# A minibinder meets histone H1

The target is the H15 domain of histone H1 from Euphorbia esula.

Target sequence: SHPSFFEMISDAISTLKERTGSSQYAINKFVEDKHKQLPSNFRKLLLFHLKKLVASGKLVKVKNSFKLPS

Starting minibinder: MSVSEEIAQNKSFLADFKEELAENAADIAELKAEIASGKLGRRELRRKKKELKRAKQSYEFNKEQIKDFRADIARLKRKRRRQRRQQ

Predicted starting complex, target first:
Amino acid sequence: SHPSFFEMISDAISTLKERTGSSQYAINKFVEDKHKQLPSNFRKLLLFHLKKLVASGKLVKVKNSFKLPS
Amino acid sequence: MSVSEEIAQNKSFLADFKEELAENAADIAELKAEIASGKLGRRELRRKKKELKRAKQSYEFNKEQIKDFRADIARLKRKRRRQRRQQ
């Protein structure tokens, strides 16, 4: 099993602490490196959840990067 | 989920990754122009080159996802054709 997508994405962004935010690639790599039991369609689901979280205000997208709100 | 619904979902994901790829390409072009301008100091140049490397990595990642989605859609379309022949 694995944490929720929001928890995994939040952990990635918080841990990576990149000045310009974390890219989809960086978040994907971090989560895949940390969790061994992800669904086979994880990469599809990750982009879906990133977009959903931006739409709901739980993430902020700046160009090709994602940040947690202030 | 039916095969037709799976195809539609994969086409929606494909469109999303294509949008991200276009954004990556635009960022790469902008960064390359800034780097080629000759107007950046040494520290700024190093920062822009790191940004370019990250943008290229994202571009290649999204390009690969698009390739995979296209392959999945093709496979699903073949499956749907087989099912329709059996009906």
């Amino acid at each position: 099993s694995h944490p929720s997508f929001f928890e995994m994405i939040s952990d990635a962004i918080s841990t990576l602490k990149e000045r310009t935010g974390s890219s989809q690639y960086a978040i994907n790599k971090f989560v895949e490196d940390k969790h061994k039991q992800l669904p086979s369609n994880f990469r599809k689901l990750l982009l879906f959840h990133l977009k959903k979280l931006v739409a709901s205000g739980k993430l902020v997208k700046v160009k090709n990067s994602f940040k947690l709100p202030s | 989920m039916s095969v037709s619904e799976e195809i539609a979902q994969n086409k929606s994901f494909l469109a999303d990754f294509k949008e991200e790829l276009a954004e990556n390409a635009a960022d790469i072009a902008e960064l390359k122009a800034e780097i080629a301008s000759g107007k950046l100091g040494r520290r700024e140049l190093r920062r822009k080159k790191k940004e370019l490397k990250r943008a290229k990595q994202s571009y290649e990642f999204n390009k690969e996802q698009i390739k995979d989605f296209r392959a999945d859609i093709a496979r699903l379309k073949r499956k749907r054709r087989r099912q329709r022949r059996q009906q």

All structures and outcomes here are computed predictions, and none has been measured.

## The surface around target Tyr25

Following E23G and F61H, the predicted complex is about as stable as that of the starting design, our first parent. Binder Phe61 lies against target Gln24, Tyr25, Asn28 and Arg43, whereas histidine reaches only Tyr25 and Arg43. Glycine removes the salt bridge from binder Glu23 to target Lys61. New contacts, including a hydrogen bond from binder Ser12 to target Lys51, may compensate. The parent stays, as it does after any tie or loss.

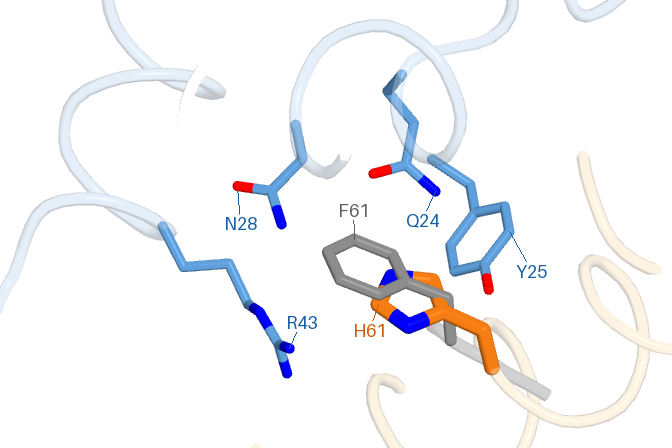
F61H, with the old side chain gray, the new one orange, and target Gln24, Tyr25, Asn28 and Arg43 blue. Only one of the repeated predictions is pictured each time, with dashes for its possible hydrogen bonds; the text counts only contacts that most of the models share.

Binding is next examined for F61H alone, and the prediction is parity with the parent. This mutant cannot be placed reliably on the target, so we cannot tell which of phenylalanine's contacts the smaller, more polar ring retains.

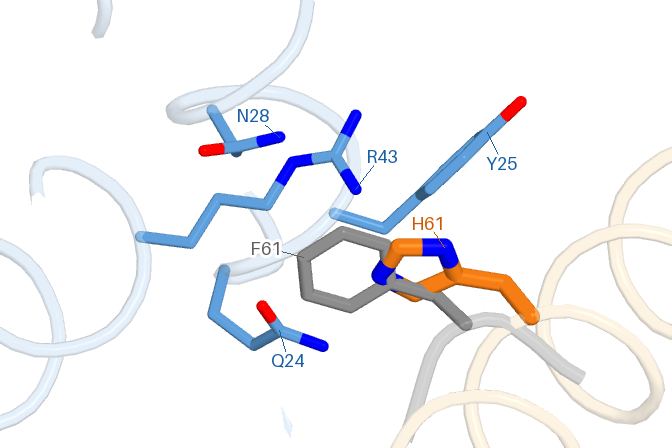
F61H beside target Gln24, Tyr25, Asn28 and Arg43.

## Opposite target Lys51, Arg43 and Ser23

The D16E and Q65W mutant, set against the parent, is a weaker predicted binder. In the parent, binder Asp16 forms a salt bridge with target Lys51, and binder Gln65 rests on target Arg43. Glutamate keeps the charge but lengthens the side chain, while tryptophan adds considerable bulk. Either could disturb the fit, and the mutant's structure is too uncertain to decide.

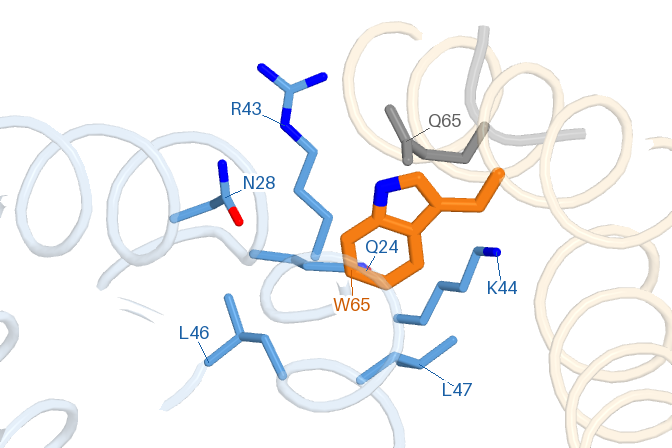
Q65W with target Gln24, Asn28, Arg43, Lys44, Leu46 and Leu47.

Let's talk about S58E with R75A. The pair hurts predicted binding. Binder Ser58 only grazes target Ser23 and Tyr25, and binder Arg75 has no lasting contact with the target. Making the binder more negative might seem to suit a lysine-rich histone, but here it is not enough. With no dependable placement for the mutant, the loss goes unexplained.

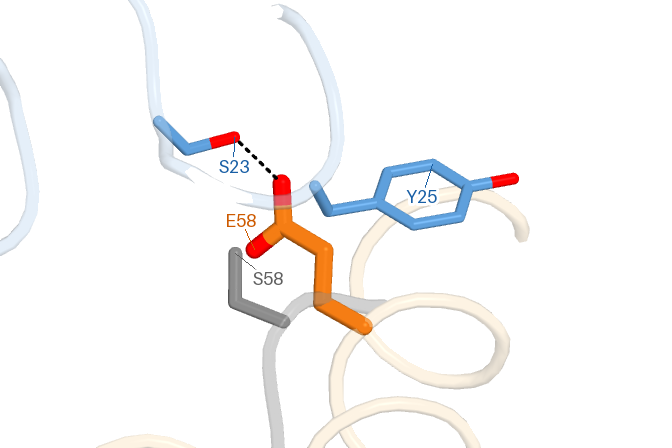
S58E near target Ser23 and Tyr25.

When D16N and S58E are modeled together, the stability of the complex is essentially unaffected. Asparagine resembles binder Asp16 in shape but lacks the charge that pairs with target Lys51. The binding geometry is again uncertain, and the tie could reflect either two harmless substitutions or opposing effects.

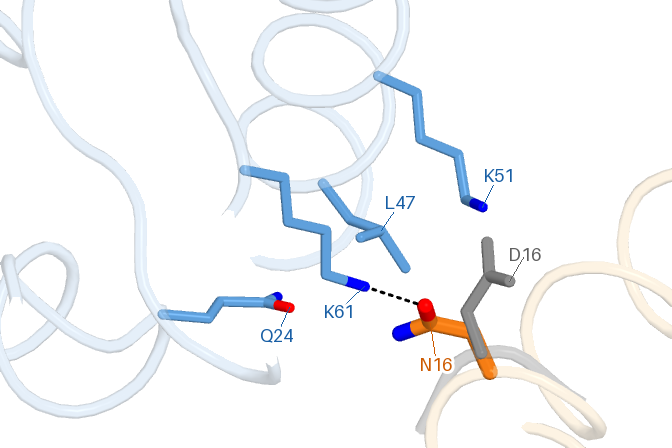
D16N, with the old binder laid onto the new pose, near target Gln24, Leu47, Lys51 and Lys61.

It seems that D16L and N24D, placed in the parent, are inconsequential for predicted binding. Binder Leu16 gives up the salt bridge but still leans on target Lys51 and now also meets target Phe48. Nonpolar packing may therefore stand in for the charge pair. Binder residue 24 only brushes target Asn64, whether it is an amide or an acid.

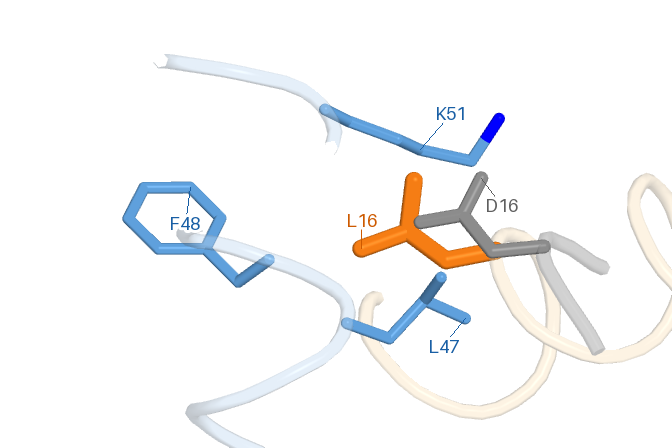
D16L with target Leu47, Phe48 and Lys51.

## Along the binder's second helix

Following R47W and F61E, the modeled complex is about equally stable. Binder Arg47 sits near the like charge of target Arg19, and tryptophan replaces that pairing with packing. Binder Glu61 keeps only target Tyr25 among phenylalanine's partners. The binder also shifts, bringing its Arg54 to target Thr20 and the backbone of Gly21. Gains along this loop may offset the lost aromatic packing.

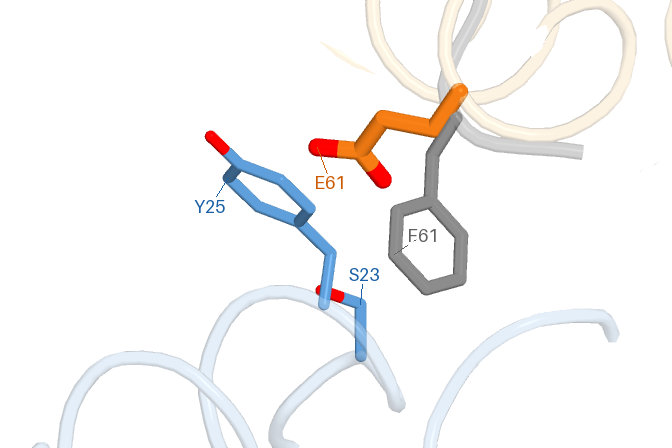
F61E, with the old binder laid onto the new pose, beside target Ser23 and Tyr25.

For Q57I, the computed result is binding on a par with the parent. Binder Gln57 lies against the ring of target Tyr25. Isoleucine could plausibly offer that ring a nonpolar surface too, but there is no trustworthy structure to show it.

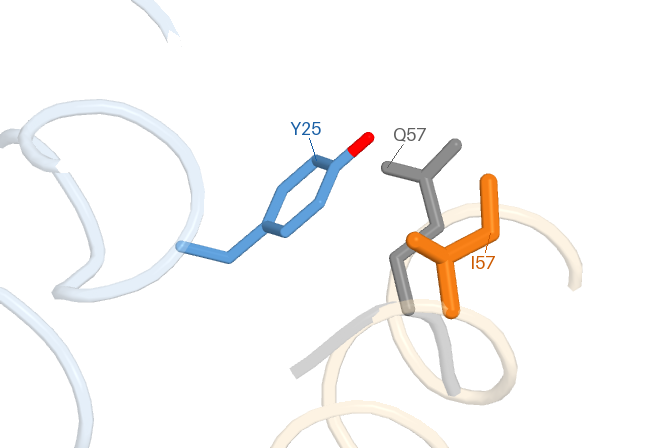
Q57I beside target Tyr25.

The N24D and Q65N mutant, set against the parent, is an equivalent binder in the prediction. Binder Asp24 hydrogen-bonds to target Asn64, and binder Asn65 trades packing against target Arg43 for hydrogen bonds to target Gln24 and Arg43. Meanwhile, binder Gln57 leaves target Tyr25 and binder Phe61 leaves target Arg43. New hydrogen bonds need not bring a net gain, since polar groups must shed water to form them.

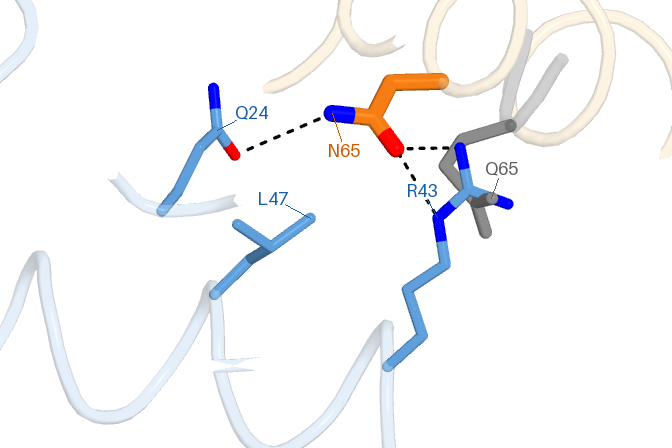
Q65N with target Gln24, Arg43 and Leu47.

Consider Q57W with F61S. Together they hurt predicted binding. Both original binder residues touch target Tyr25, and serine is far too small to cover the surface that phenylalanine does. A new ring one helical turn away apparently cannot make up for this, though the mutant's placement is unresolved and tryptophan may itself do harm.

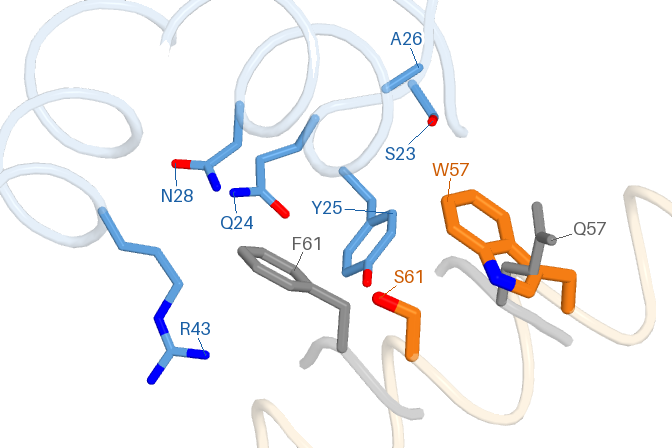
F61S and Q57W with target Ser23, Gln24, Tyr25, Ala26, Asn28 and Arg43.

When F69R is modeled, the complex is greatly stabilized, and this mutant becomes the parent. Binder Arg69 lies against target Lys44 as phenylalanine did, but now two positive charges are close, so the local chemistry does not explain the gain. Elsewhere, binder Phe17 reaches target Lys44, binder Glu20 meets target Leu47, and binder Arg54 forms a salt bridge with target Glu18. The benefit may come from this wider settling of the interface.

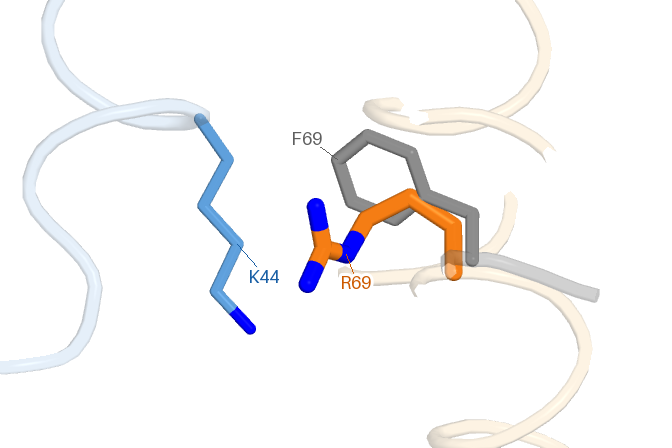
F69R beside target Lys44.

It seems that Q57W and N62H, placed in the new parent, are highly unfavorable to predicted binding. Binder Gln57 normally rests on target Tyr25, while binder Asn62 hydrogen-bonds to target Gln24. Rigid rings may fit poorly where these amides sit, but no reliable arrangement emerges. Q57W has now appeared in two losses, neither time alone.

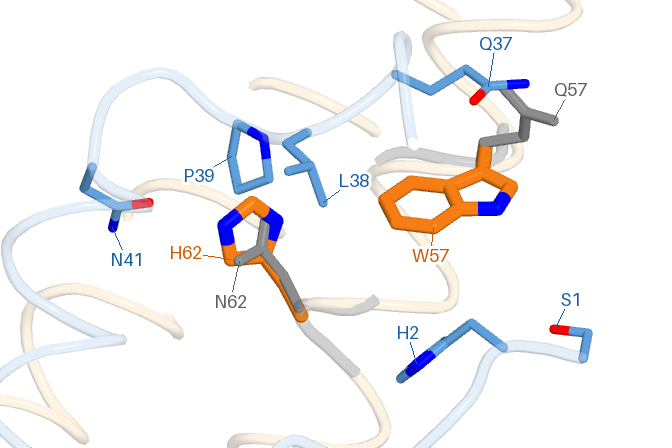
Q57W and N62H, with the old binder laid onto the new pose, near target Ser1, His2, Gln37, Leu38, Pro39 and Asn41.

Following F61N, the predicted complex is far less stable. As a single substitution, this ties the loss to binder position 61. The mutant's contacts are uncertain, but a small polar amide probably cannot replace a ring that spans target Gln24, Tyr25, Asn28 and Arg43. Histidine and glutamate were tolerated here earlier, although against a parent with much weaker predicted binding.

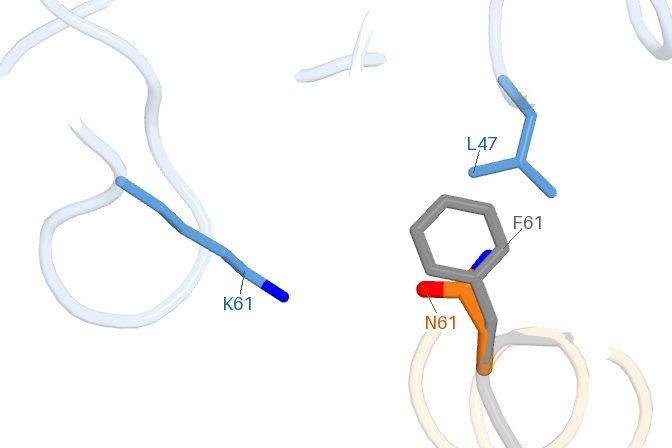
F61N, with the old binder laid onto the new pose, near target Leu47 and Lys61.

Binding is examined for F61W with Q65W, and the prediction is a large loss relative to the parent. Binder Phe61 and Gln65 sit one turn apart, and both touch target Arg43. Two tryptophans may overcrowd that shared space, though the model settles on no clear geometry that would confirm it.

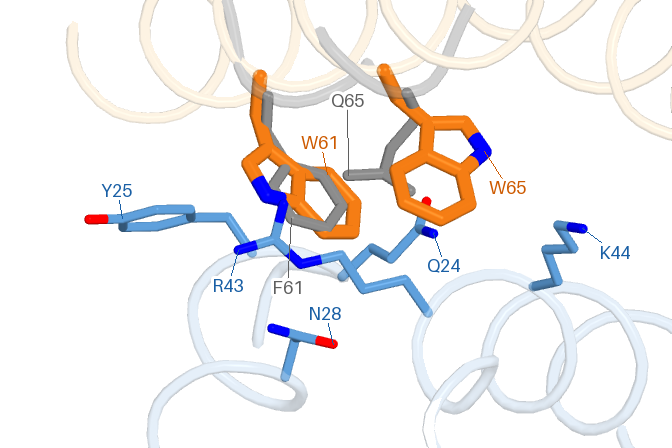
F61W and Q65W with target Gln24, Tyr25, Asn28, Arg43 and Lys44.

## The target's loops and neighboring helices

The E23G and N24D mutant, set against the parent, is a stronger predicted binder, and both substitutions are carried forward. Binder Gly23 loses the salt bridge to target Lys61, while binder Asp24 keeps asparagine's hydrogen bond to target Asn64. Binder Glu20 gains a backbone hydrogen bond to that same residue, but binder Asp27 and Arg54 lose polar contacts.

These changes do not obviously add up to a gain. Each substitution also appeared earlier in a tie, so the benefit may depend on their pairing or on binder Arg69.

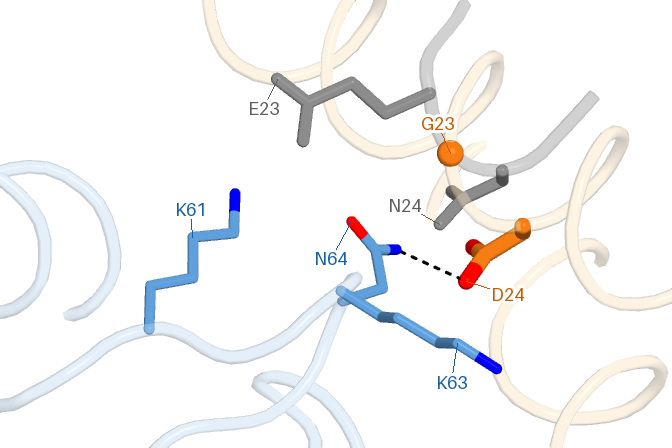
E23G and N24D with target Lys61, Lys63 and Asn64.

Let's turn to Q65M with K79E. The pair makes no real difference to predicted binding and is not kept. Binder Met65 retains glutamine's contact with target Arg43 and extends to target Lys44, while binder position 79 makes no steady contact in either form. Salt bridges form to target Glu18 and Arg19, but the one from binder Asp72 to target Lys44 disappears, so the changes may cancel.

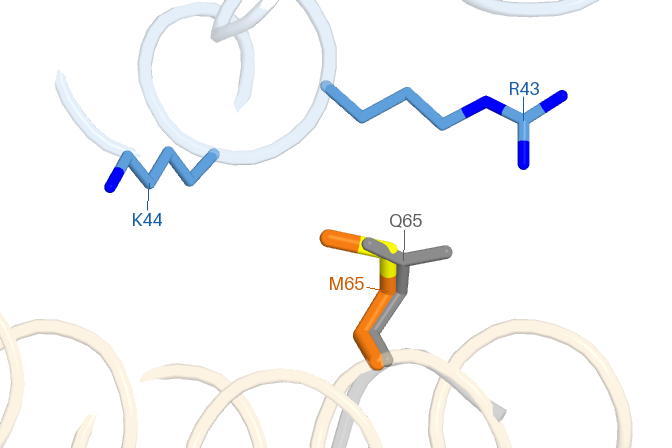
Q65M beside target Arg43 and Lys44.

When Q57V and F61R are modeled, the complex is strongly destabilized. Both substitutions replace binder side chains that lie against target Tyr25. Valine is short and a poor helix former, and arginine would bring positive charge toward target Arg43. These remain possibilities, because the mutant has no well-defined position on the target.

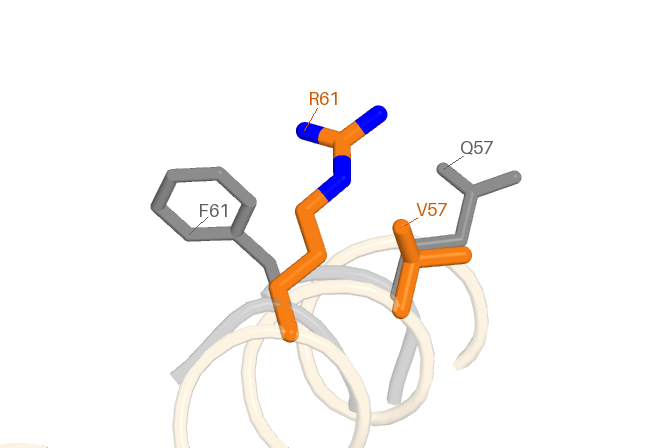
F61R and Q57V, with the old binder laid onto the new pose and no target residue close enough to be drawn.

It seems that S58E and R69T, placed in the parent, are highly favorable to predicted binding, and this mutant becomes the parent. Where binder Ser58 only skimmed target Tyr25, Glu58 nestles against target Ser23, Tyr25 and Asn64. It also hydrogen-bonds to target Ser23 and the backbone of Gln24 and Tyr25. A target helix begins here, and the free backbone NH groups at the start of a helix are natural partners for a carboxylate.

Binder Thr69 keeps the packing against target Lys44 without arginine's like charge, and binder Arg54 regains target Glu18 and Thr20, although hydrogen bonds to target Asn64 are lost. Credit belongs to the pair, especially as S58E brought no gain in its earlier combinations.

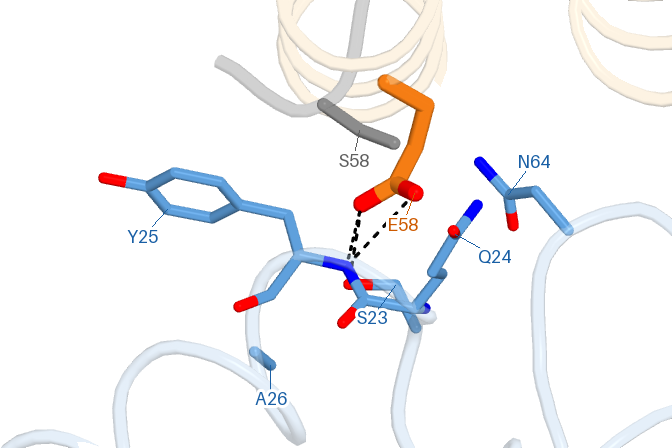
S58E with target Ser23, Gln24, Tyr25, Ala26 and Asn64.

Following E20Y and F61H, the predicted complex is far less stable. Binder Tyr20 touches target Gln24, Leu47 and Asn64 but lacks glutamate's salt bridge to target Lys61. Binder His61 again reaches only target Tyr25 and Arg43. The binder shifts, and its Asp16 and Phe17 lose some packing. F61H alone was neutral in the starting design, so the loss may reflect E20Y, a less forgiving parent, or both.

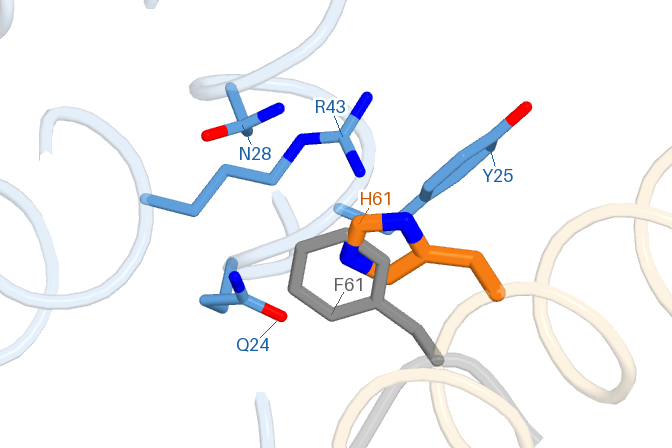
F61H among target Gln24, Tyr25, Asn28 and Arg43.

## The whole interface

The best design carries E23G, N24D, S58E and F69T, the last reached by way of arginine. It is predicted to bind far better than the starting design, and its interface is modeled with confidence.

Final minibinder: MSVSEEIAQNKSFLADFKEELAGDAADIAELKAEIASGKLGRRELRRKKKELKRAKQEYEFNKEQIKDTRADIARLKRKRRRQRRQQ

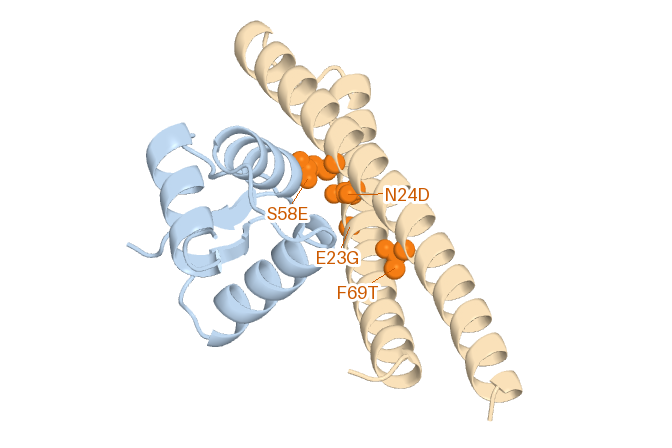
The whole final complex, with the target pale blue, the binder pale orange, and side chains that differ from the start as orange spheres.

On the binder's second helix, the predictions favor phenylalanine at 61, spread across target Gln24, Tyr25, Asn28 and Arg43. They favor glutamate at 58, capping the target helix, together with a small, uncharged threonine at 69 against target Lys44. Binder Gln57, Asn62 and Gln65 surround the phenylalanine with modest amides. Farther out, binder Arg54 pairs with target Glu18, and binder Asp72 with target Lys44.

On the first helix, binder Phe13 and Phe17 supply nonpolar surface for target Lys44, Leu47 and Phe48. Acids at binder positions 16, 19 and 20 meet target Lys51 and Lys61, although uncharged residues at 16 were tolerated in early double mutants. Glycine at 23 and aspartate at 24 are favored as a pair.

Once this interface is established, the predictions argue against replacing binder Phe61. They also disfavor every tested combination with tryptophan at binder position 57 or 65. Extra bulk or negative charge is no reliable route to better predicted binding, so each substitution needs to be judged in the parent that will carry it.